The nanobody covered a surface of the Clostridial sporulation protein YabP made up mainly of two strands and the loop residues that follow them, where aliphatic and aromatic side chains lie among polar and charged ones. All structures and effects on binding described here came from a model's predictions, and nothing was measured in an assay.

Target sequence: MEDKMGECVLSLINREKMQITGVNNVASYDEAEIVIQTVLGILVVKGAGMHITNLNLEDGNLTVDGYINKLEFSEDKGAKLRDKSKGIFSRLIR

Starting nanobody sequence: QVQLQESGGGLVQPGGSLRLSCAASGSVGLILIMGWYRQAPGKQREQVATITDRGKANYADSVKGRFTISRDNAKNTVYLQMNSLKPEDTAVYYCNATELLPDRGLRQSWGQGTQVTVSS

Predicted structure:
Amino acid sequence: MEDKMGECVLSLINREKMQITGVNNVASYDEAEIVIQTVLGILVVKGAGMHITNLNLEDGNLTVDGYINKLEFSEDKGAKLRDKSKGIFSRLIR
Amino acid sequence: QVQLQESGGGLVQPGGSLRLSCAASGSVGLILIMGWYRQAPGKQREQVATITDRGKANYADSVKGRFTISRDNAKNTVYLQMNSLKPEDTAVYYCNATELLPDRGLRQSWGQGTQVTVSS
Repeated sequence: MEDKMGECVLSLINREKMQITGVNNVASYDEAEIVIQTVLGILVVKGAGMHITNLNLEDGNLTVDGYINKLEFSEDKGAKLRDKSKGIFSRLIR
Repeated sequence: QVQLQESGGGLVQPGGSLRLSCAASGSVGLILIMGWYRQAPGKQREQVATITDRGKANYADSVKGRFTISRDNAKNTVYLQMNSLKPEDTAVYYCNATELLPDRGLRQSWGQGTQVTVSS
């Protein structure tokens, strides 16, 4: 399920903490780049020293601490992730 | 995929305490987040507490001050100390782990759940 809530709210606090709702999945994560599937599309977050400090996919909430440099909704990343959707889907099986 | 084994559930009187444990095995990457969720009959499953590999804990408002989550990274084991238990804490408690895979993807795994019942 890619659209659970219909609303995506992003809060950026001091460029050191980011809180996002409407998260369907986190497709890729490291300290410099986080690729997030949201109800509004693929959000790419770039920064330094980034760490996920809370992830609740039941409610669609994600919190990241670290330096936040760029936030981008990416049509290109969305197309690539759809090509890999089978693998991502299998990782969420309970 | 990570396998999760919960233990420590049971029946307890109001005001009592229980300690849940969940051990993870079979990981191929770093387990970033471990935690506990609970589901009471007729209710949605809710987050109770989570803790990152760096020790950052998060708690539901309903359990703050009564529950403490802790984690032993060497054993990939998470613990939930539940004090001052109330009848509304009655639920099946599920362990959850979020693993960072070598390809930088995240994968969640769930335990089978352990019953906690608080009644006089």

Residues are numbered sequentially along each chain, with no antibody numbering scheme. In the starting model, the binder's CDR1 and CDR3 met the target around Y29, and CDR3 also reached the target's R91. CDR2 lay along target residues H51 to N54, while framework side chains met the target's N54, N56 and E58. Each variant was built on the running best, initially this starting design, and compared with it.

With R107Q, predicted binding deteriorated relative to the running best. The binder's R107, in CDR3, had rested against the target's R91, and with glutamine the complex could no longer be placed reliably. Removing one of a pair of positive charges might have seemed helpful, but arginines can also stack through their flat guanidinium groups, an arrangement that may have been lost here. The edit was discarded.

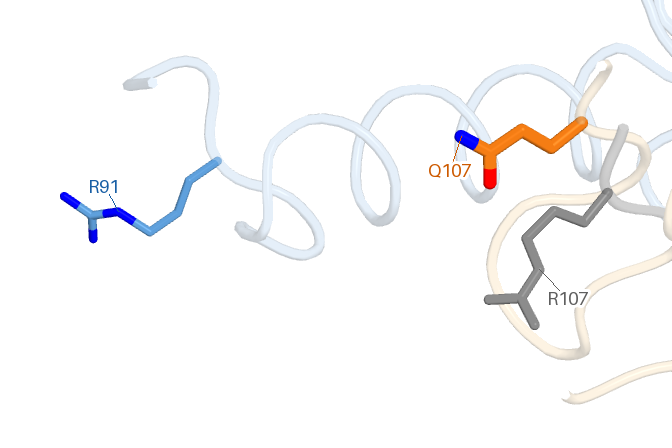
R107Q beside the target's R91, with the old side chain in gray, the new one in orange and target residues in blue. Each close-up shows one of several predicted models, with close polar atoms joined by dashes; only those that persist from model to model count as bonds in the text.

When L32F was introduced into the running best, predicted binding declined sharply. The CDR1 leucine had lain against the ring of the target's Y29, whereas the phenylalanine variant had no dependable binding geometry. Aromatic rings often pair well, but this site may have lacked room for another. Leucine was retained.

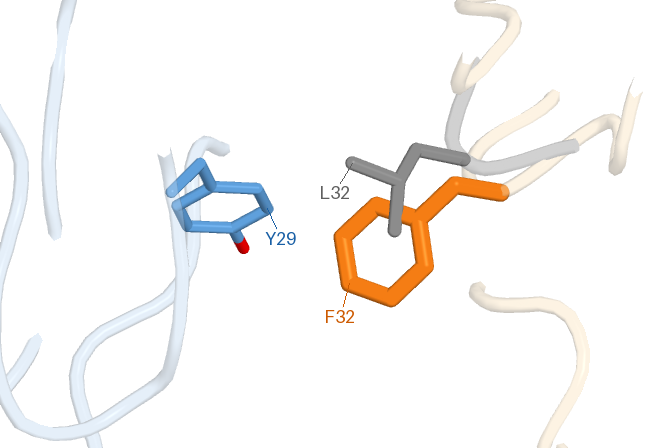
L32F and the target's Y29.

The L32M and G105L variant showed much poorer predicted binding and was dropped. It replaced the same leucine with a longer, flexible side chain and added bulk at a CDR3 glycine that had only grazed the target's A27 and R91. No convincing complex emerged. Crowding at either site was plausible, though the effects could not be separated.

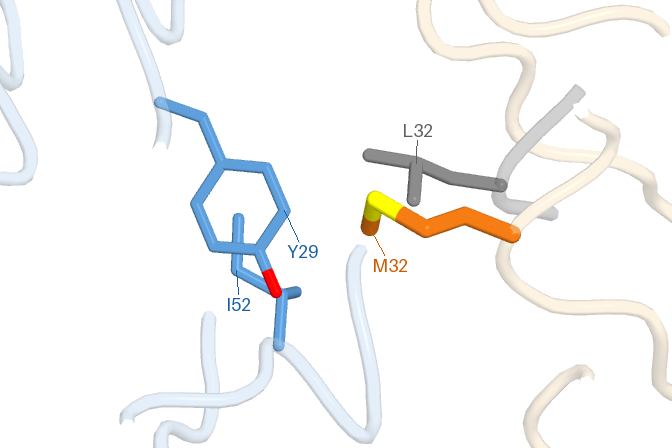
L32M with the target's Y29 and I52.

For I33P with L106A, modelled binding fell far below the running best, and neither edit was kept. The binder's I33 had lightly touched the target's I52 and L55 from CDR1, and its L106 had sat against the target's V26 and Y29 from CDR3. Proline removes a backbone hydrogen-bond donor, and alanine gives up most of leucine's hydrophobic surface. Either could account for the uncertain placement of the variant.

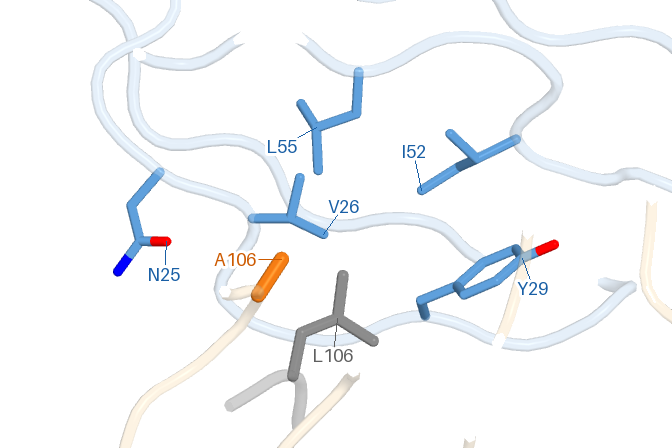
L106A among the target's N25, V26, Y29, I52 and L55.

Introducing L32I and R104P greatly weakened predicted binding. The binder's R104 had formed a salt bridge with the target's D30 and a main-chain hydrogen bond with its Y29. Proline has neither the charge nor an amide hydrogen, which offered a likely reason why the model found no settled complex. However, isoleucine also reshaped the contact between binder position 32 and the target's Y29, so the cause remained open. Both edits were set aside.

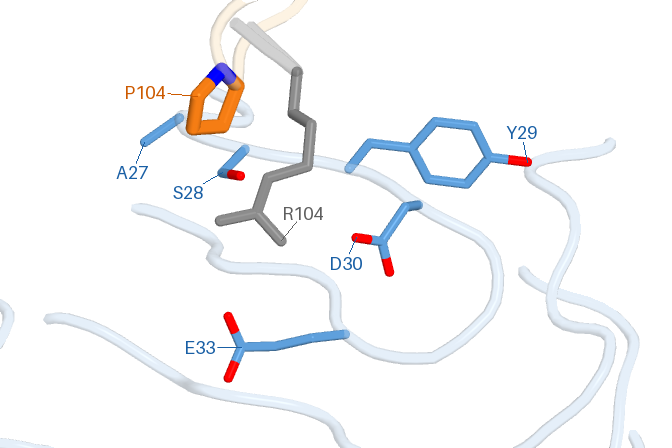
R104P, laid onto the earlier design's pose, with target residues A27 to D30 and E33.

The R104N and G105M variant was also predicted to bind far more poorly and was rejected. Asparagine kept an ordinary backbone but was too short and uncharged to reproduce the salt bridge to the target's D30. Methionine put a long side chain where glycine had skimmed the target's A27 and R91. The resulting binding mode was unresolved, and lost charge could not be distinguished from added bulk.

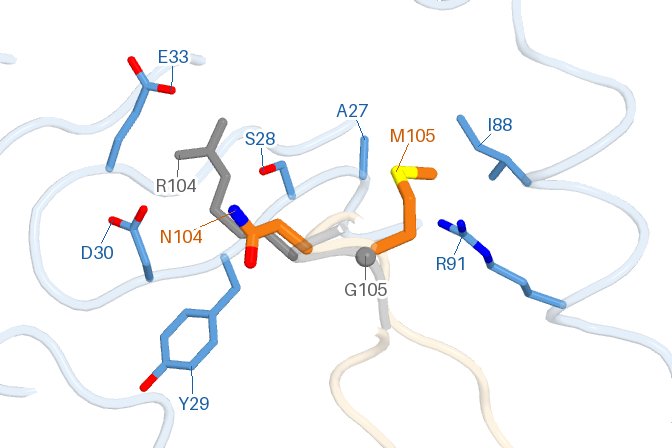
R104N and G105M, laid onto the earlier design's pose, with target residues including A27, Y29, D30 and R91.

With R107D, computed binding was worse than that of the running best, so arginine stayed. Aspartate might have been expected to attract the target's R91, yet the original contact gave way to a complex that could not be positioned with confidence. Taken with the glutamine variant, this suggested that the length or shape of arginine mattered more here than opposite charges.

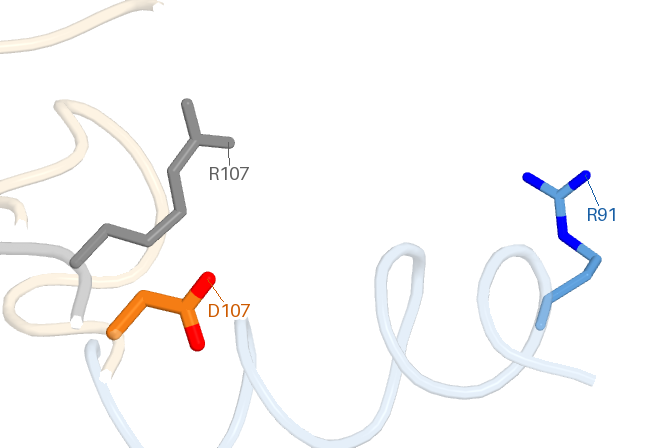
R107D and the target's R91.

When L32V and T50I were introduced, predicted binding improved, and this variant became the running best. The smaller valine still touched the target's Y29. In CDR2, threonine had only brushed the target's N54, whereas isoleucine lay against its I52 and T53, plausibly burying more nonpolar surface along the strand.

The binder also shifted on the target. Its I33 settled against the target's I52, and framework residues Y37 and Q47 gained hydrogen bonds to the target backbone at L55 and T53, respectively. The binder's T52 lost touch with the target's T53, as did its R54 with the target's H51. The gain could be assigned only to the pair of edits and the rearrangement as a whole.

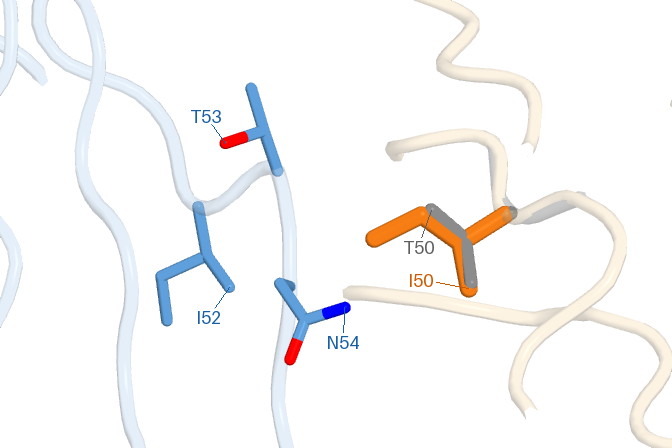
T50I with the target's I52, T53 and N54, the old binder laid onto the new pose.

The V32L and N58Q variant showed much weaker predicted binding and was not pursued. It restored leucine beside the target's Y29 and lengthened a CDR2 asparagine that had rested on the target's T53. The model gave no trustworthy arrangement. Leucine may have fitted poorly in the shifted complex, or glutamine may have carried its amide too far.

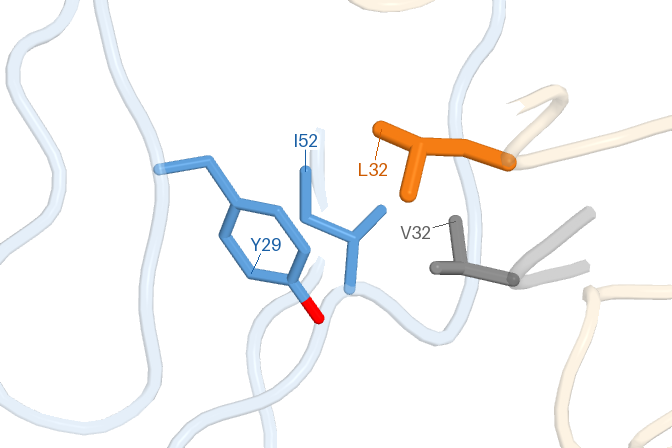
V32L with the target's Y29 and I52.

With N58Q and L106Y, modelled binding deteriorated severely, and the running best was unchanged. In that design the binder's L106 leaned on the target's V26 and made backbone hydrogen bonds with its N25 and V26. A bulky tyrosine could have pushed these backbones apart, consistent with the lack of a defined complex. Because N58Q again altered the contact with the target's T53, tyrosine could not be held solely responsible.

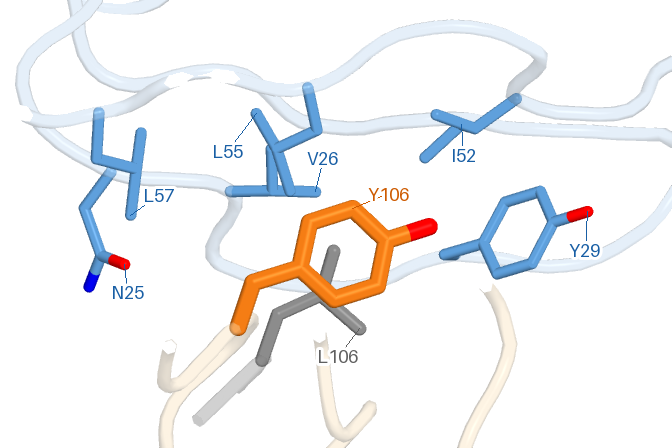
L106Y with the target's N25, V26, Y29, I52, L55 and L57.

Adding N58Y and T98S to the running best caused a large decline in predicted binding, and both were abandoned. Tyrosine placed a ring where asparagine had met the target's T53, while serine removed a methyl group from a CDR3 threonine touching the target's L55. The variant had no reliable placement. Every enlargement of binder position 58 had thus accompanied a heavy loss, although never as a lone edit.

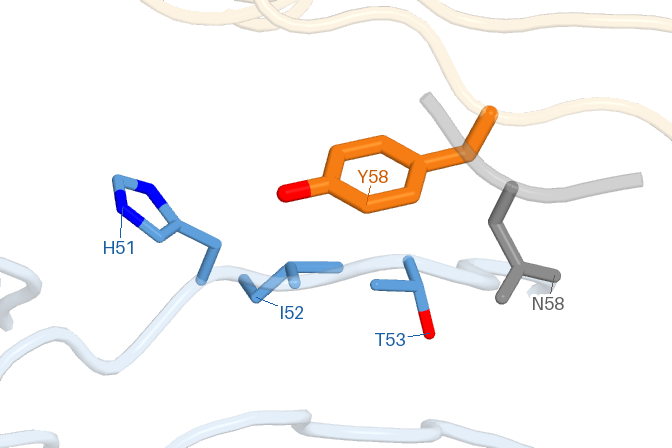
N58Y beside the target's H51, I52 and T53.

The G29N and G105A variant showed better predicted binding and took over as the running best. Binder position 29, in CDR1, had no persistent target contact before or after. At position 105, glycine had only skirted target residues N25 to A27, but alanine rested against the target's A27. The neighbouring binder residue R104 gained contact with the target's S28 and hydrogen bonds to the backbone of its Y29. Meanwhile, the binder's V32, I50 and R54 lost contacts with the target's Y29, I52 and E31, respectively.

A methyl group may have filled a shallow space and steadied CDR3, where the earlier leucine and methionine could have been too large. A contribution from G29N could not be excluded.

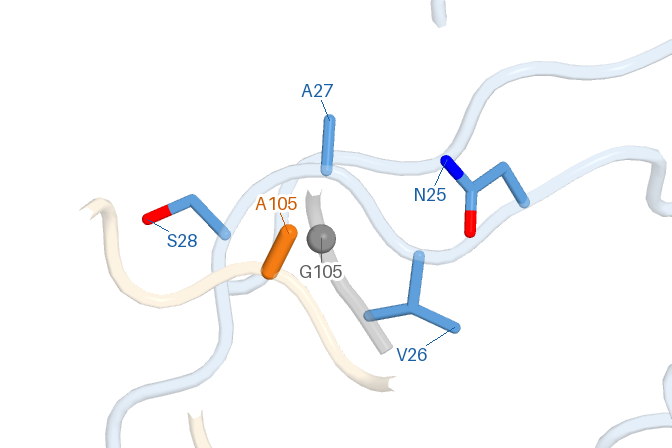
G105A alongside target residues N25 to S28.

For I33P with L106F, predicted binding was far worse than for the running best, and the pair was discarded. The binder's I33 had contacted the target's I52, and its L106 had combined a main-chain hydrogen bond to the target's V26 with side-chain contacts to V26 and Y29. Phenylalanine preserved hydrophobicity but changed size and shape, while proline constrained CDR1. The complex became indeterminate, and either edit might have been the cause.

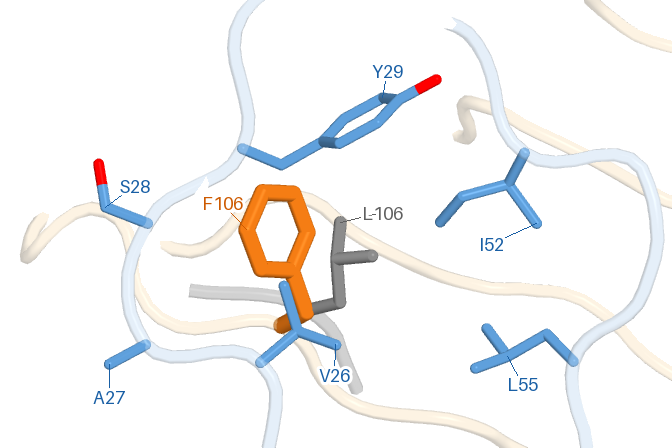
L106F, laid onto the earlier design's pose, with target residues V26 to Y29, I52 and L55.

When L100W was introduced, modelled binding dropped steeply. This CDR3 leucine had nestled against the target's Y29, and tryptophan instead formed a hydrogen bond to that residue's backbone. The binder's R104 exchanged its close contact with the target's S28 for a hydrogen bond and lost a bond to the Y29 backbone. A salt bridge between the binder's D103 and the target's K84 also disappeared. The large indole apparently disturbed the loop more than its new bond could repay, and leucine was kept.

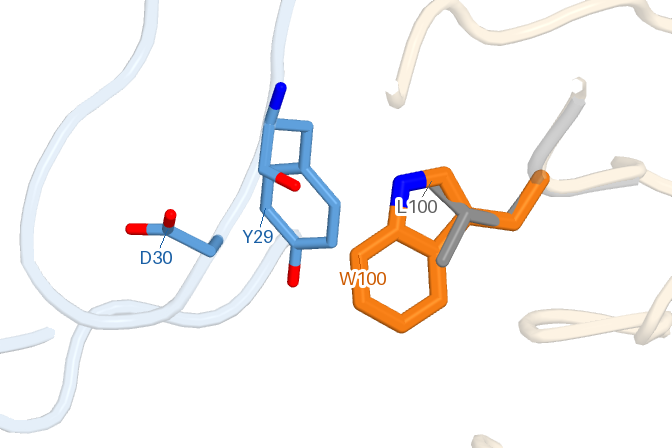
L100W with the target's Y29 and D30.

The I33L variant showed poorer predicted binding and was not adopted. Leucine still touched the target's I52, and the binder's Y37 gained contact with the target's N56. However, the binder's Q47 lost its hydrogen bonds to the target backbone at T53 and L55, and its N58 left T53. Moving the side-chain branch by a single carbon seemed enough to change how the binder sat along this strand.

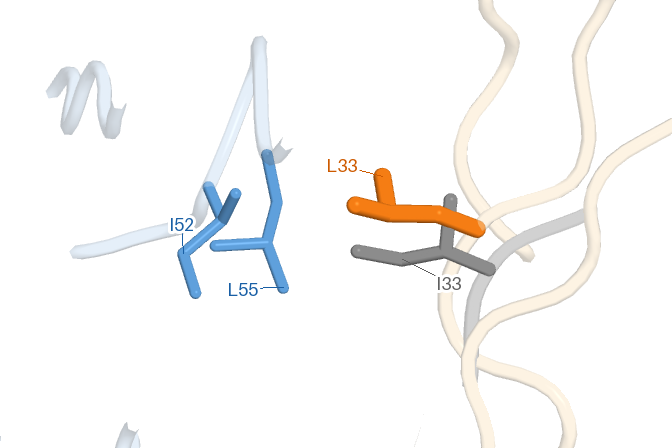
I33L with the target's I52 and L55.

With D103Q, computed binding deteriorated, and aspartate remained in the running best. The CDR3 salt bridge to the target's helical residue K84 was replaced by glancing contact with its A27 and S28. The binder's L100 and R104 also lost contact with the target's Y29 and S28, respectively. New interactions, a hydrogen bond from binder K56 to target H51 and a contact from binder T98 to target L55, did not compensate. The negative charge may have helped position the loop.

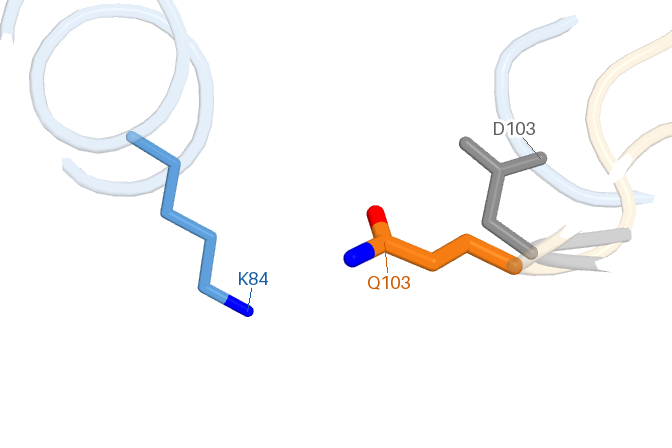
D103Q and the target's K84.

When N96S was introduced, predicted binding improved, giving a new running best. Neither residue at this position, at the base of CDR3, made a lasting contact with the target. Elsewhere, the binder's T98 came against the target's L55, and its Q108 lost a contact with the target's L57. The smaller side chain may have let the loop settle differently, but the contacts alone did not explain the gain.

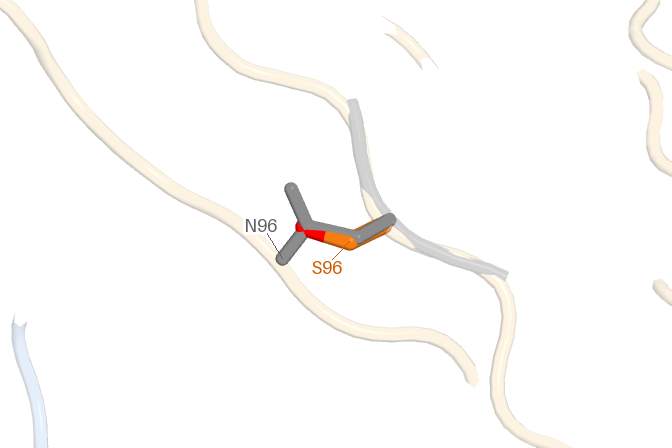
N96S, with no target residue close enough to be drawn.

The L106E and Q108P variant showed far poorer predicted binding and was rejected. Glutamate put a charge where leucine had lain against the target's V26 and Y29. Proline removed a CDR3 glutamine that had touched the target's L55 and hydrogen-bonded to the backbone of its L55 and L57. No credible complex was obtained, and either a buried charge or the lost hydrogen bonds could have been responsible.

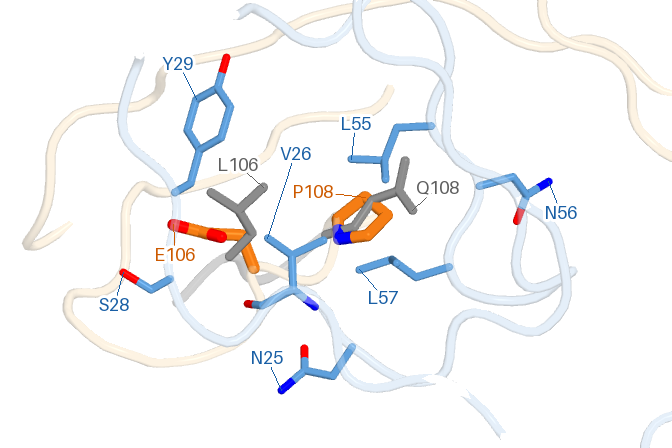
L106E and Q108P, laid onto the earlier design's pose, with target residues including V26, Y29, L55 and L57.

The best design overall was the N96S variant, which also carried G29N, L32V, T50I and G105A. It was predicted to bind far better than the starting nanobody, and its interface was modelled with confidence.

Final nanobody sequence: QVQLQESGGGLVQPGGSLRLSCAASGSVNLIVIMGWYRQAPGKQREQVAIITDRGKANYADSVKGRFTISRDNAKNTVYLQMNSLKPEDTAVYYCSATELLPDRALRQSWGQGTQVTVSS

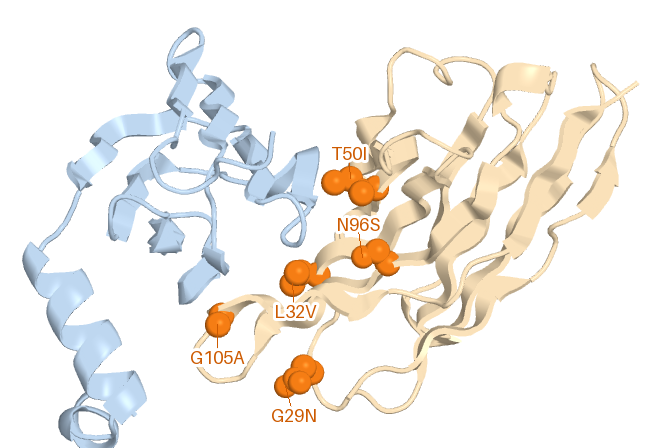
The whole final complex, with the target in pale blue, the binder in pale orange and side chains that differ from the start as orange spheres.

On this surface of YabP, the predictions favored a binder that combined modest hydrophobic side chains with hydrogen bonds to the backbones of both strands. Along target residues V26 to D30, they favored leucines at binder positions 100 and 106 against Y29, a small alanine at 105 against A27, and an arginine at 104 pairing with D30, with the main chain at 104 and 106 bonded to the target. Along target residues I52 to L57, they favored the β-branched binder residues I33, I50 and T98, a compact N58, and the polar Y37, Q47 and Q108 reaching the target backbone. At the margins, the binder's R45 and R54 paired with the target's E58 and E31, and its W110 covered N56 and E58.

The predictions also favored a small serine at binder position 96 and the retention of D103 and R107, although none of these featured among the final contacts. They disfavored large aromatics at binder positions 32 and 100, and even the conservative change to leucine at 33. Prolines in the contacting loops, long side chains at 58 or 105, and replacements of R104 or L106 all accompanied large predicted losses, but only in paired edits, so the case for avoiding them was less certain.